The target was an ABM domain-containing protein from Actinomycetes.

Target sequence: MSNGQLDLVFRFRVKHGKLEQFQKAIDRILPVVEEKEPYVLEYNIYKNAEGVYTQHERYIDEDAMFRHLEVTAEGQKEWAEATEVEEVNVLGDASDRFWDLFGSPRTHAYSLFRNVKR

Starting nanobody, numbered sequentially along the chain: QVQLQESGGGLVQAGGSLRLSCAASGRTSSLFAMGWFRQAPGKEREFVATVWLSSDTIVYADFVKGRFTLSRDNAKNMVYLQMNSLKPEDTAVYYCGAITKVLGAFDAKKYPYWGQGTQVTVSS

Structure prediction before any mutation:
């Protein structure tokens, strides 16, 4: 039984001419996360001055991450068409199945080393 | 190591229906998704619909939503595309594709496995 928290932190750019599509994808996804996905604990999108985005997603566990992809699949399609992912950092212990589906040279594993909880 | 075979194409009048079938064989346990793409003369191969094989999650392109229905038969490794209310602009070669990874599931250029295609022609 896997109950470990899983975080994704990934960096991407929006493809030339695709900013409106990207914004619409976010507008489809975020209300679903907020209204229907209590197992998504954090969903934060950051942008720097050069137009590079870093997004942080926190899931109660790996099953929650897959559920999020399934529930928001149409928005994920529009997002995927509009973006170029440069790096994915997987924080927490993910299963062999996760790595079969997401493994790539740009996807990196990190296990928890130390933490402080409040 | 995955082979795909489409069938069910043909000539149909506008407003008519066709059902396309795709049979998968070989190492199908490694697949994440199977889907349908189409290519009209002079155009790029475009996404129509996909099903994610572990969850039966189905995603449609906006232009065919409501007219096309994707379904599958897990026991037979079959994926079907029911096409209703066909229009002349639906005329194309329809390809079944299969992919092992989540990323790229909507991008024809990322699919490693394809059938040979089946022609759909919709006359006015």

All structures and changes in binding described here were computed, not measured.

In the first trial, introducing Ser55→Arg + Phe106→Ser into the nanobody decreased its predicted affinity for the target. Ser55, in CDR2, had rested against the target's Glu70, and Phe106, in CDR3, against its Lys77. An arginine might have paired with the glutamate, but the variant could not be placed reliably on the target. Either the added bulk or the lost ring could have been responsible, and the starting design remained the current lead.

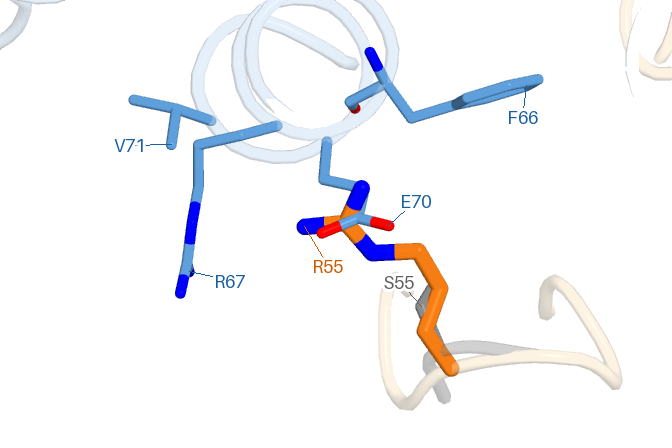
Ser55→Arg overlaid on the earlier pose near the target's Phe66, Arg67, Glu70 and Val71, with the old side chain in gray, the new one in orange and target residues in blue. Here and below, any dashes link polar atoms that lie close in one sampled model; the description keeps to bonds found in a majority of the models.

The complex between the target and the Phe32→Tyr + Val102→Ile variant was predicted to be less tight than that of the current lead. Phe32, in CDR1, had lain against the target's Leu101. Val102, in CDR3, had touched the target's Leu101 and Phe102 and shared a backbone hydrogen bond with that leucine. Both substitutions were conservative, adding only a hydroxyl and a methylene group, yet together they left the binding geometry uncertain. Their effects could not be separated, and neither was kept.

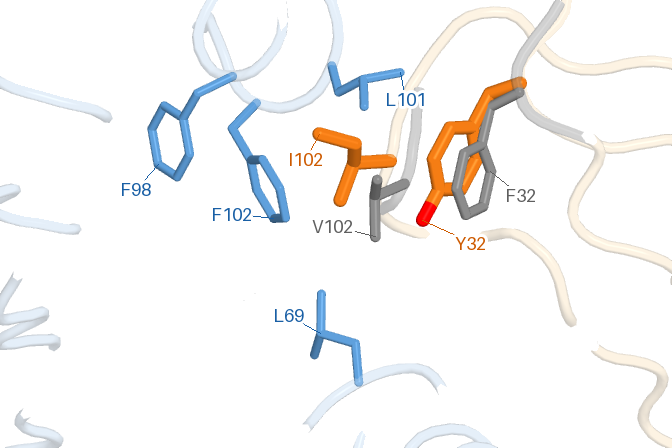
Phe32→Tyr + Val102→Ile overlaid on the earlier pose near the target's Leu69, Phe98, Leu101 and Phe102.

The binder with Ser54→Asn + Phe106→Tyr was expected to bind less avidly than the current lead. Ser54, in CDR2, had only grazed the target's Arg97, while Phe106 had packed against the target's Lys77. No dependable model of the complex emerged to show what the new amide or hydroxyl did, and the pair was dropped.

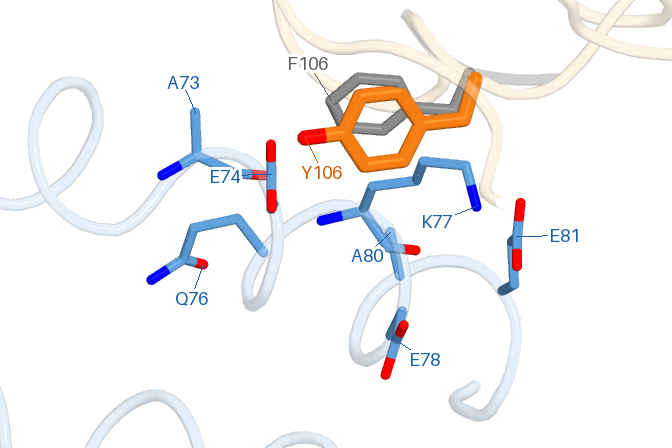
Phe106→Tyr overlaid on the earlier pose near the target's Ala73, Gln76, Lys77 and Ala80.

With Ser54→Glu in place, the current lead was outperformed in predicted binding. Where serine had made only glancing contact with the target's Arg97, glutamate formed a salt bridge. The longer side chain and its negative charge probably both helped, bringing a carboxylate within reach of the positive guanidinium group. This variant became the current lead.

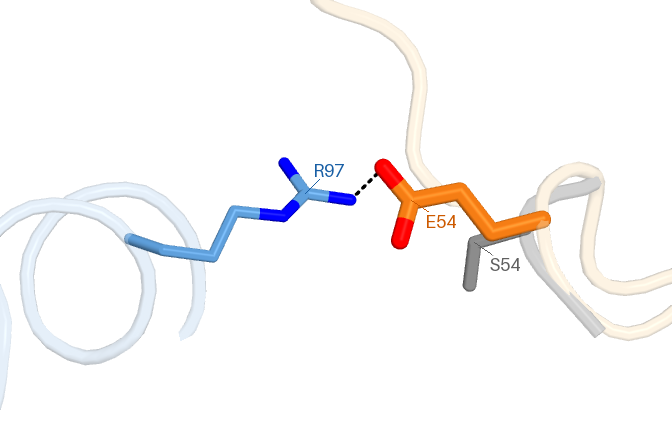
Ser54→Glu beside the target's Arg97.

Computational assessment of Phe106→Ala placed it far below the current lead. The binder's phenyl ring had lain against the target's Lys77, and with only a methyl group in its place no convincing complex was found. Lysine carries four methylene groups beneath its charged tip, a good surface for an aromatic ring. Losing that packing was a likely cause of the decline, and phenylalanine was retained.

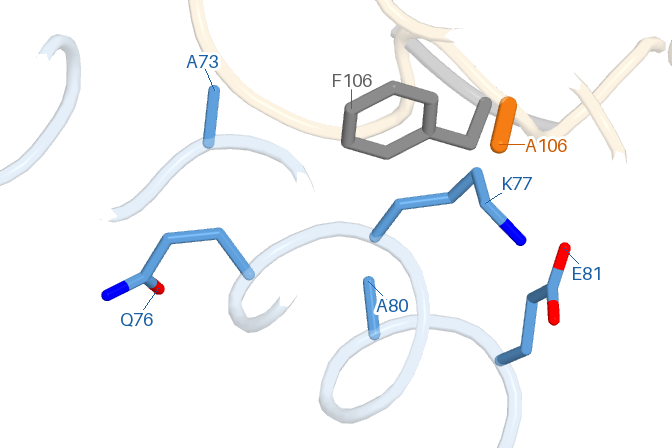
Phe106→Ala overlaid on the earlier pose near the target's Ala73, Gln76, Lys77 and Ala80.

Introducing Val102→Trp into the binder sharply decreased its predicted affinity. Valine had combined nonpolar contact with the target's Leu101 and Phe102 with a backbone hydrogen bond, whereas the tryptophan variant had no well-defined placement. A hydrophobic neighborhood does not accept every hydrophobic residue, and the broad, fused rings of tryptophan may have been the wrong shape for this one. The current lead was unchanged.

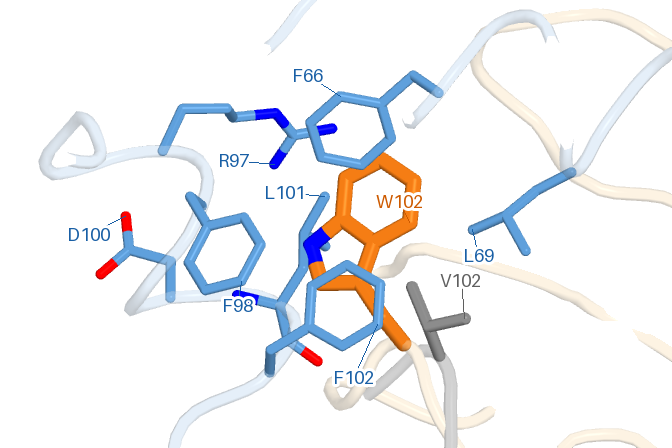
Val102→Trp overlaid on the earlier pose near the target's Leu69, Phe98, Leu101 and Phe102.

The complex with the Val102→Tyr + Pro112→Asp variant was modelled as much less tight than that of the current lead. Val102 had sat against the target's Leu101 and Phe102, but Pro112, further along CDR3, had made no consistent contact with the target. The double variant gave no trustworthy arrangement of the two proteins and was set aside. This trial alone could not show which substitution was responsible.

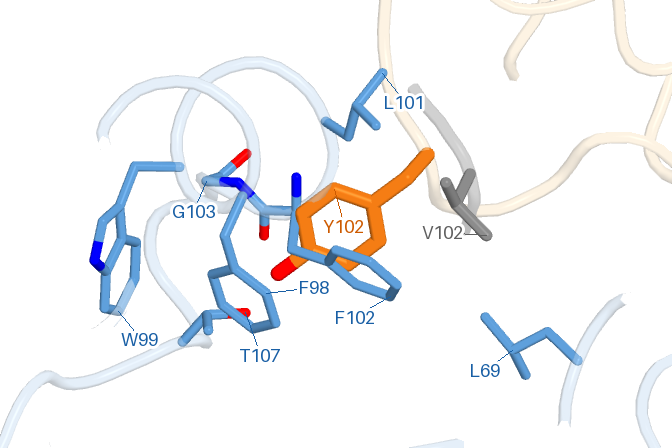
Val102→Tyr overlaid on the earlier pose near the target's Leu69, Phe98, Leu101 and Phe102.

The binder with Val102→Tyr alone was expected to bind far more avidly than the current lead, and it took over that role. Tyrosine preserved the backbone hydrogen bond to the target's Leu101 and the packing against its Phe102. Its side chain also reached the target's Leu69, in place of valine's packing on Leu101. A single aromatic ring apparently spanned these nonpolar residues in a way that neither valine nor tryptophan could. The comparison also implicated Pro112→Asp in the preceding loss, perhaps because proline helped to hold CDR3 in shape.

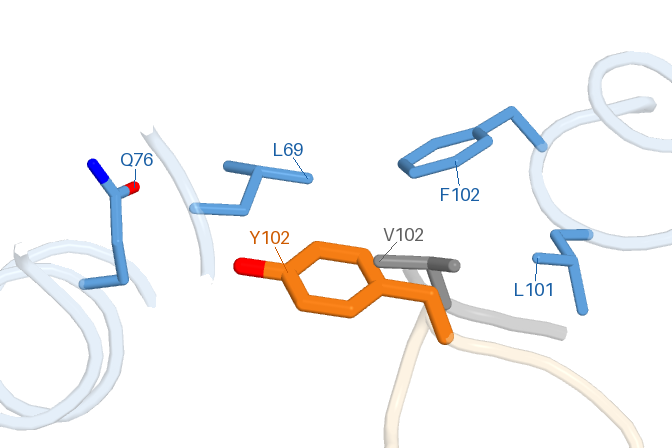
Val102→Tyr among the target's Leu69, Gln76, Leu101 and Phe102.

When Phe106→Leu was made, the current lead remained by far the better predicted binder. The contact between the binder's ring and the target's Lys77 gave way to a complex that could not be modelled with any certainty. Leucine is sizeable and hydrophobic, so nonpolar character alone seemed insufficient. The flat face of phenylalanine may have fitted along the lysine better than a branched side chain could.

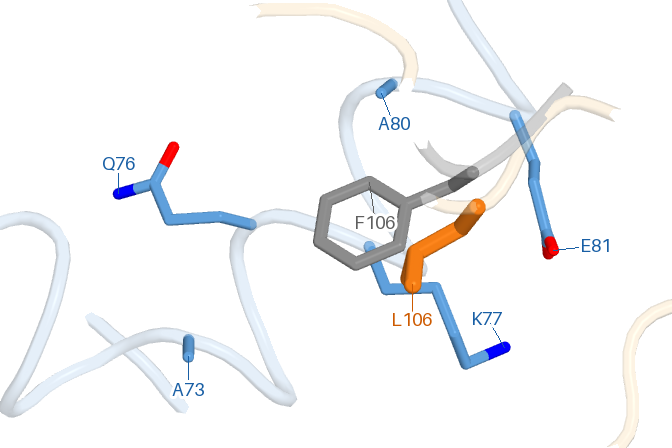
Phe106→Leu overlaid on the earlier pose near the target's Ala73, Gln76, Lys77 and Ala80.

In the calculations, Leu103→Phe came out about level with the current lead. Leucine at this CDR3 position had packed against the target's Phe102, whereas phenylalanine merely brushed the target's Leu101. The contacts did not explain why that exchange cost so little. With no clear gain, leucine stayed.

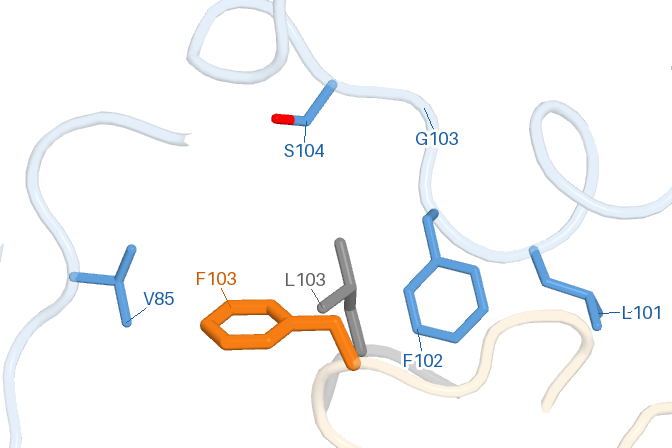
Leu103→Phe near the target's Val85, Leu101, Phe102 and Gly103.

Introducing Trp52→Val + Thr57→Arg greatly lowered the predicted affinity. Both positions lay in CDR2, where Trp52 had covered the target's Leu69, Glu70 and Ala73, and Thr57 had lightly touched Glu70 and Ala73. The variant found no reliable seat on the target. Valine could hardly have covered the same stretch of helix as tryptophan, but the long arginine might also have crowded the interface. Neither substitution was tested alone, and both were discarded.

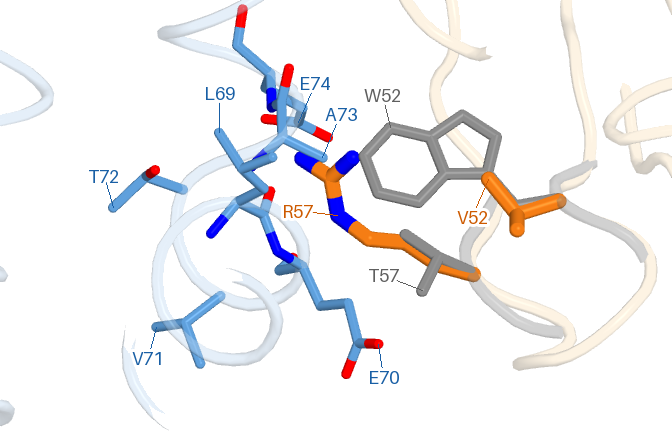
Trp52→Val + Thr57→Arg overlaid on the earlier pose near the target's Leu69, Glu70, Ala73 and Glu74.

The complex with the Tyr102→Asp variant was predicted to be far looser than that of the current lead. Tyrosine had packed against the target's Leu69 and Phe102 while its backbone bonded to Leu101; with aspartate, the mode of binding was unresolved. The substitution removed the ring and would have put a charge among nonpolar side chains, with little to repay its loss of water. Tyrosine was kept.

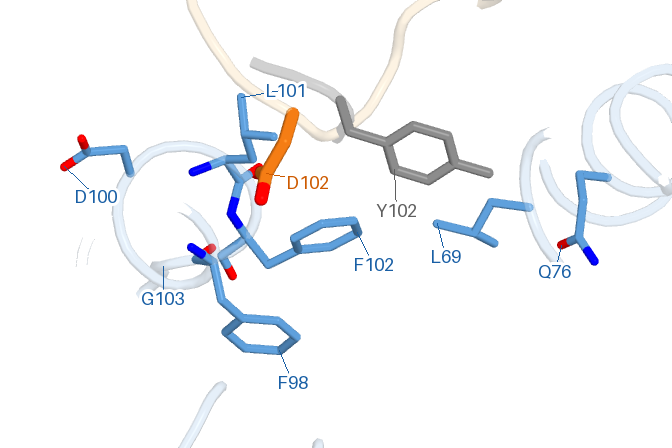
Tyr102→Asp overlaid on the earlier pose near the target's Leu69, Gln76, Leu101 and Phe102.

The binder with Phe106→Ser was expected to bind much less avidly than the current lead and was not carried forward. As with alanine and leucine, removing the ring from beside the target's Lys77 left no credible complex. A small polar side chain presumably could not replace the packing surface. This substitution could therefore have accounted for the loss in the first trial, leaving the effect of Ser55→Arg unknown.

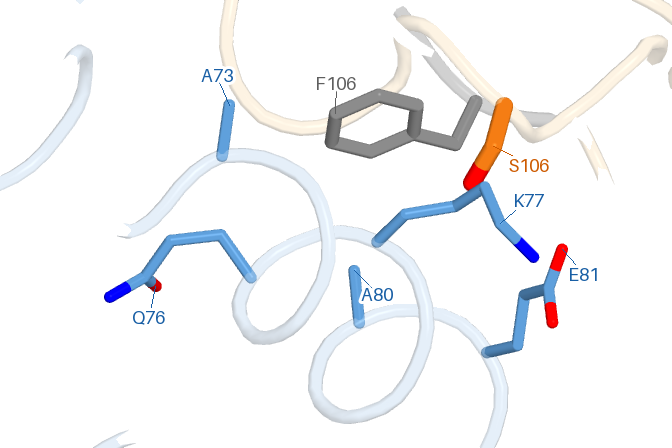
Phe106→Ser overlaid on the earlier pose near the target's Ala73, Gln76, Lys77 and Ala80.

With Glu54→Gln, the current lead was still the stronger binder by prediction. Glutamine continued to reach the target's Arg97, but a hydrogen bond replaced the salt bridge. Because the two side chains are nearly the same size, the comparison suggested that the negative charge itself contributed, beyond simple reach. Glutamate was retained.

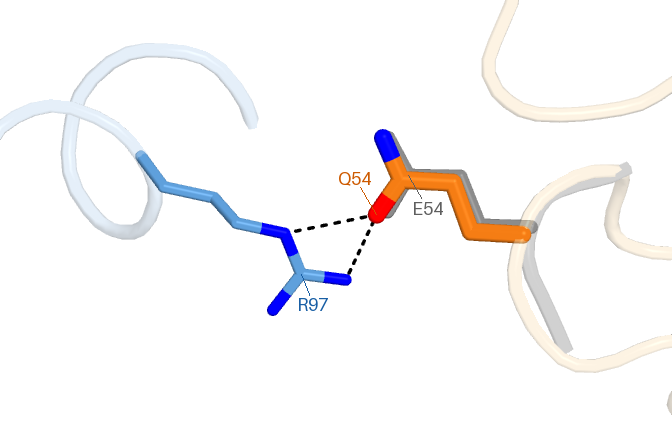
Glu54→Gln beside the target's Arg97.

Modelling of Phe106→Tyr placed it below the current lead, which stood. Tyrosine still packed against the target's Lys77, and the loss was smaller than with alanine, leucine or serine, supporting a preference for an aromatic ring. The contacts did not reveal why phenylalanine was favored, although the added hydroxyl may have been awkward to accommodate.

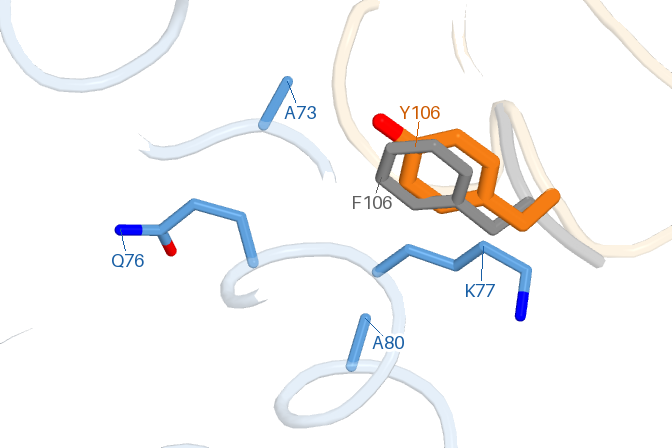
Phe106→Tyr near the target's Ala73, Gln76, Lys77 and Ala80.

Introducing Phe32→Asp caused a large fall in predicted affinity. The CDR1 ring had made nonpolar contact with the target's Leu101, and the aspartate variant could not be positioned with confidence. A short, charged side chain was probably a poor partner for leucine, and the nearby Arg97 of the target evidently offered no adequate compensation. Phenylalanine stayed.

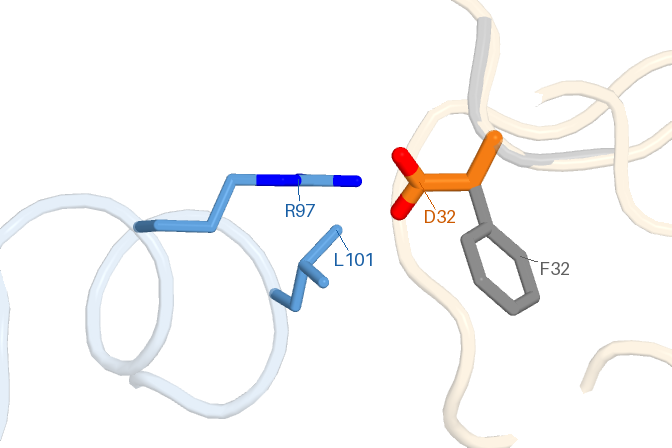
Phe32→Asp overlaid on the earlier pose near the target's Arg97 and Leu101.

The complex with the Thr100→Lys + Ala105→Val variant was predicted to be tighter than that of the current lead, and both CDR3 substitutions were adopted. The binder's Lys100, like the threonine before it, only skimmed the target's Leu101, and neither alanine nor valine at position 105 made a persistent contact. Direct interactions thus did not explain the gain. An effect on loop conformation was possible, but neither substitution could be credited individually.

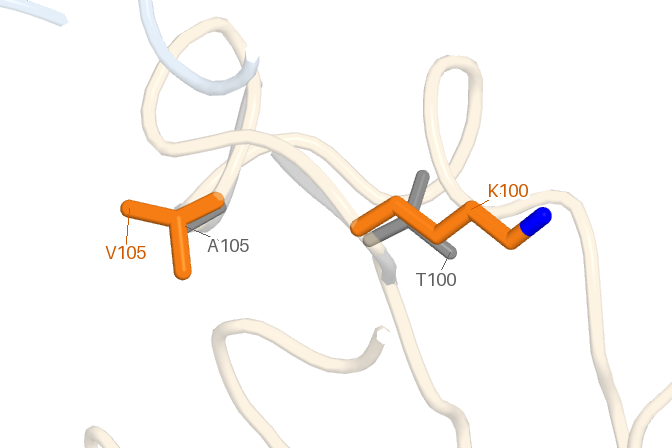
Thr100→Lys + Ala105→Val, with no target residue close enough to be drawn.

The binder with Leu103→Gly + Phe106→Tyr was expected to bind far less avidly than the current lead. Leu103 had packed against the target's Phe102 and Phe106 against its Lys77, but the variant had no dependable bound structure. Tyrosine alone had caused a smaller loss in the previous lead, which suggested that glycine added to the penalty, perhaps by removing a nonpolar contact and loosening the loop. Neither substitution was kept.

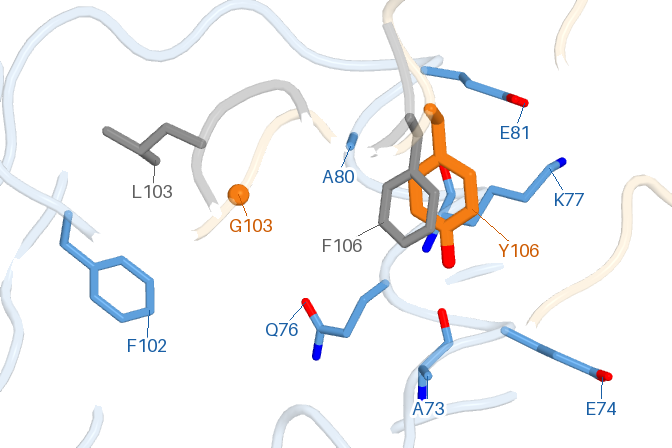
Leu103→Gly + Phe106→Tyr overlaid on the earlier pose near the target's Gln76, Lys77, Ala80 and Phe102.

The best design overall carried Ser54→Glu + Thr100→Lys + Val102→Tyr + Ala105→Val. Its complex was modelled with confidence, and its predicted binding far surpassed that of the starting nanobody.

Final sequence: QVQLQESGGGLVQAGGSLRLSCAASGRTSSLFAMGWFRQAPGKEREFVATVWLESDTIVYADFVKGRFTLSRDNAKNMVYLQMNSLKPEDTAVYYCGAIKKYLGVFDAKKYPYWGQGTQVTVSS

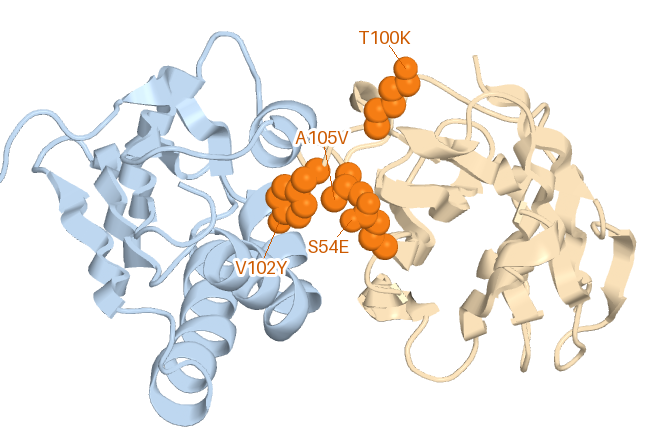
The whole final complex, with the target in pale blue, the binder in pale orange and the side chains that differ from the start as orange spheres.

For this target, the predictions favored aromatic packing supported by a well-placed charge. The nonpolar patch formed by the target's Leu69, Leu101 and Phe102 was best served by tyrosine at binder position 102, with its backbone bonded to Leu101, and by phenylalanine at 32 and leucine or phenylalanine at 103. The target's Lys77 called for phenylalanine at binder position 106, and its Arg97 for glutamate at 54. The binder's Trp52 covered the helix around the target's Glu70, while Phe47, Val59 and the hydrogen bonds from Lys101 to the target's backbone supplied further contacts that were never varied. Lys100 and Val105 were favored as a pair.

The predictions argued against aspartate at binder positions 32 and 102, tryptophan at 102, every tested replacement for Phe106, and neutralizing Glu54. They also disfavored exchanging Pro112 for aspartate, even though that proline made no steady contact with the target.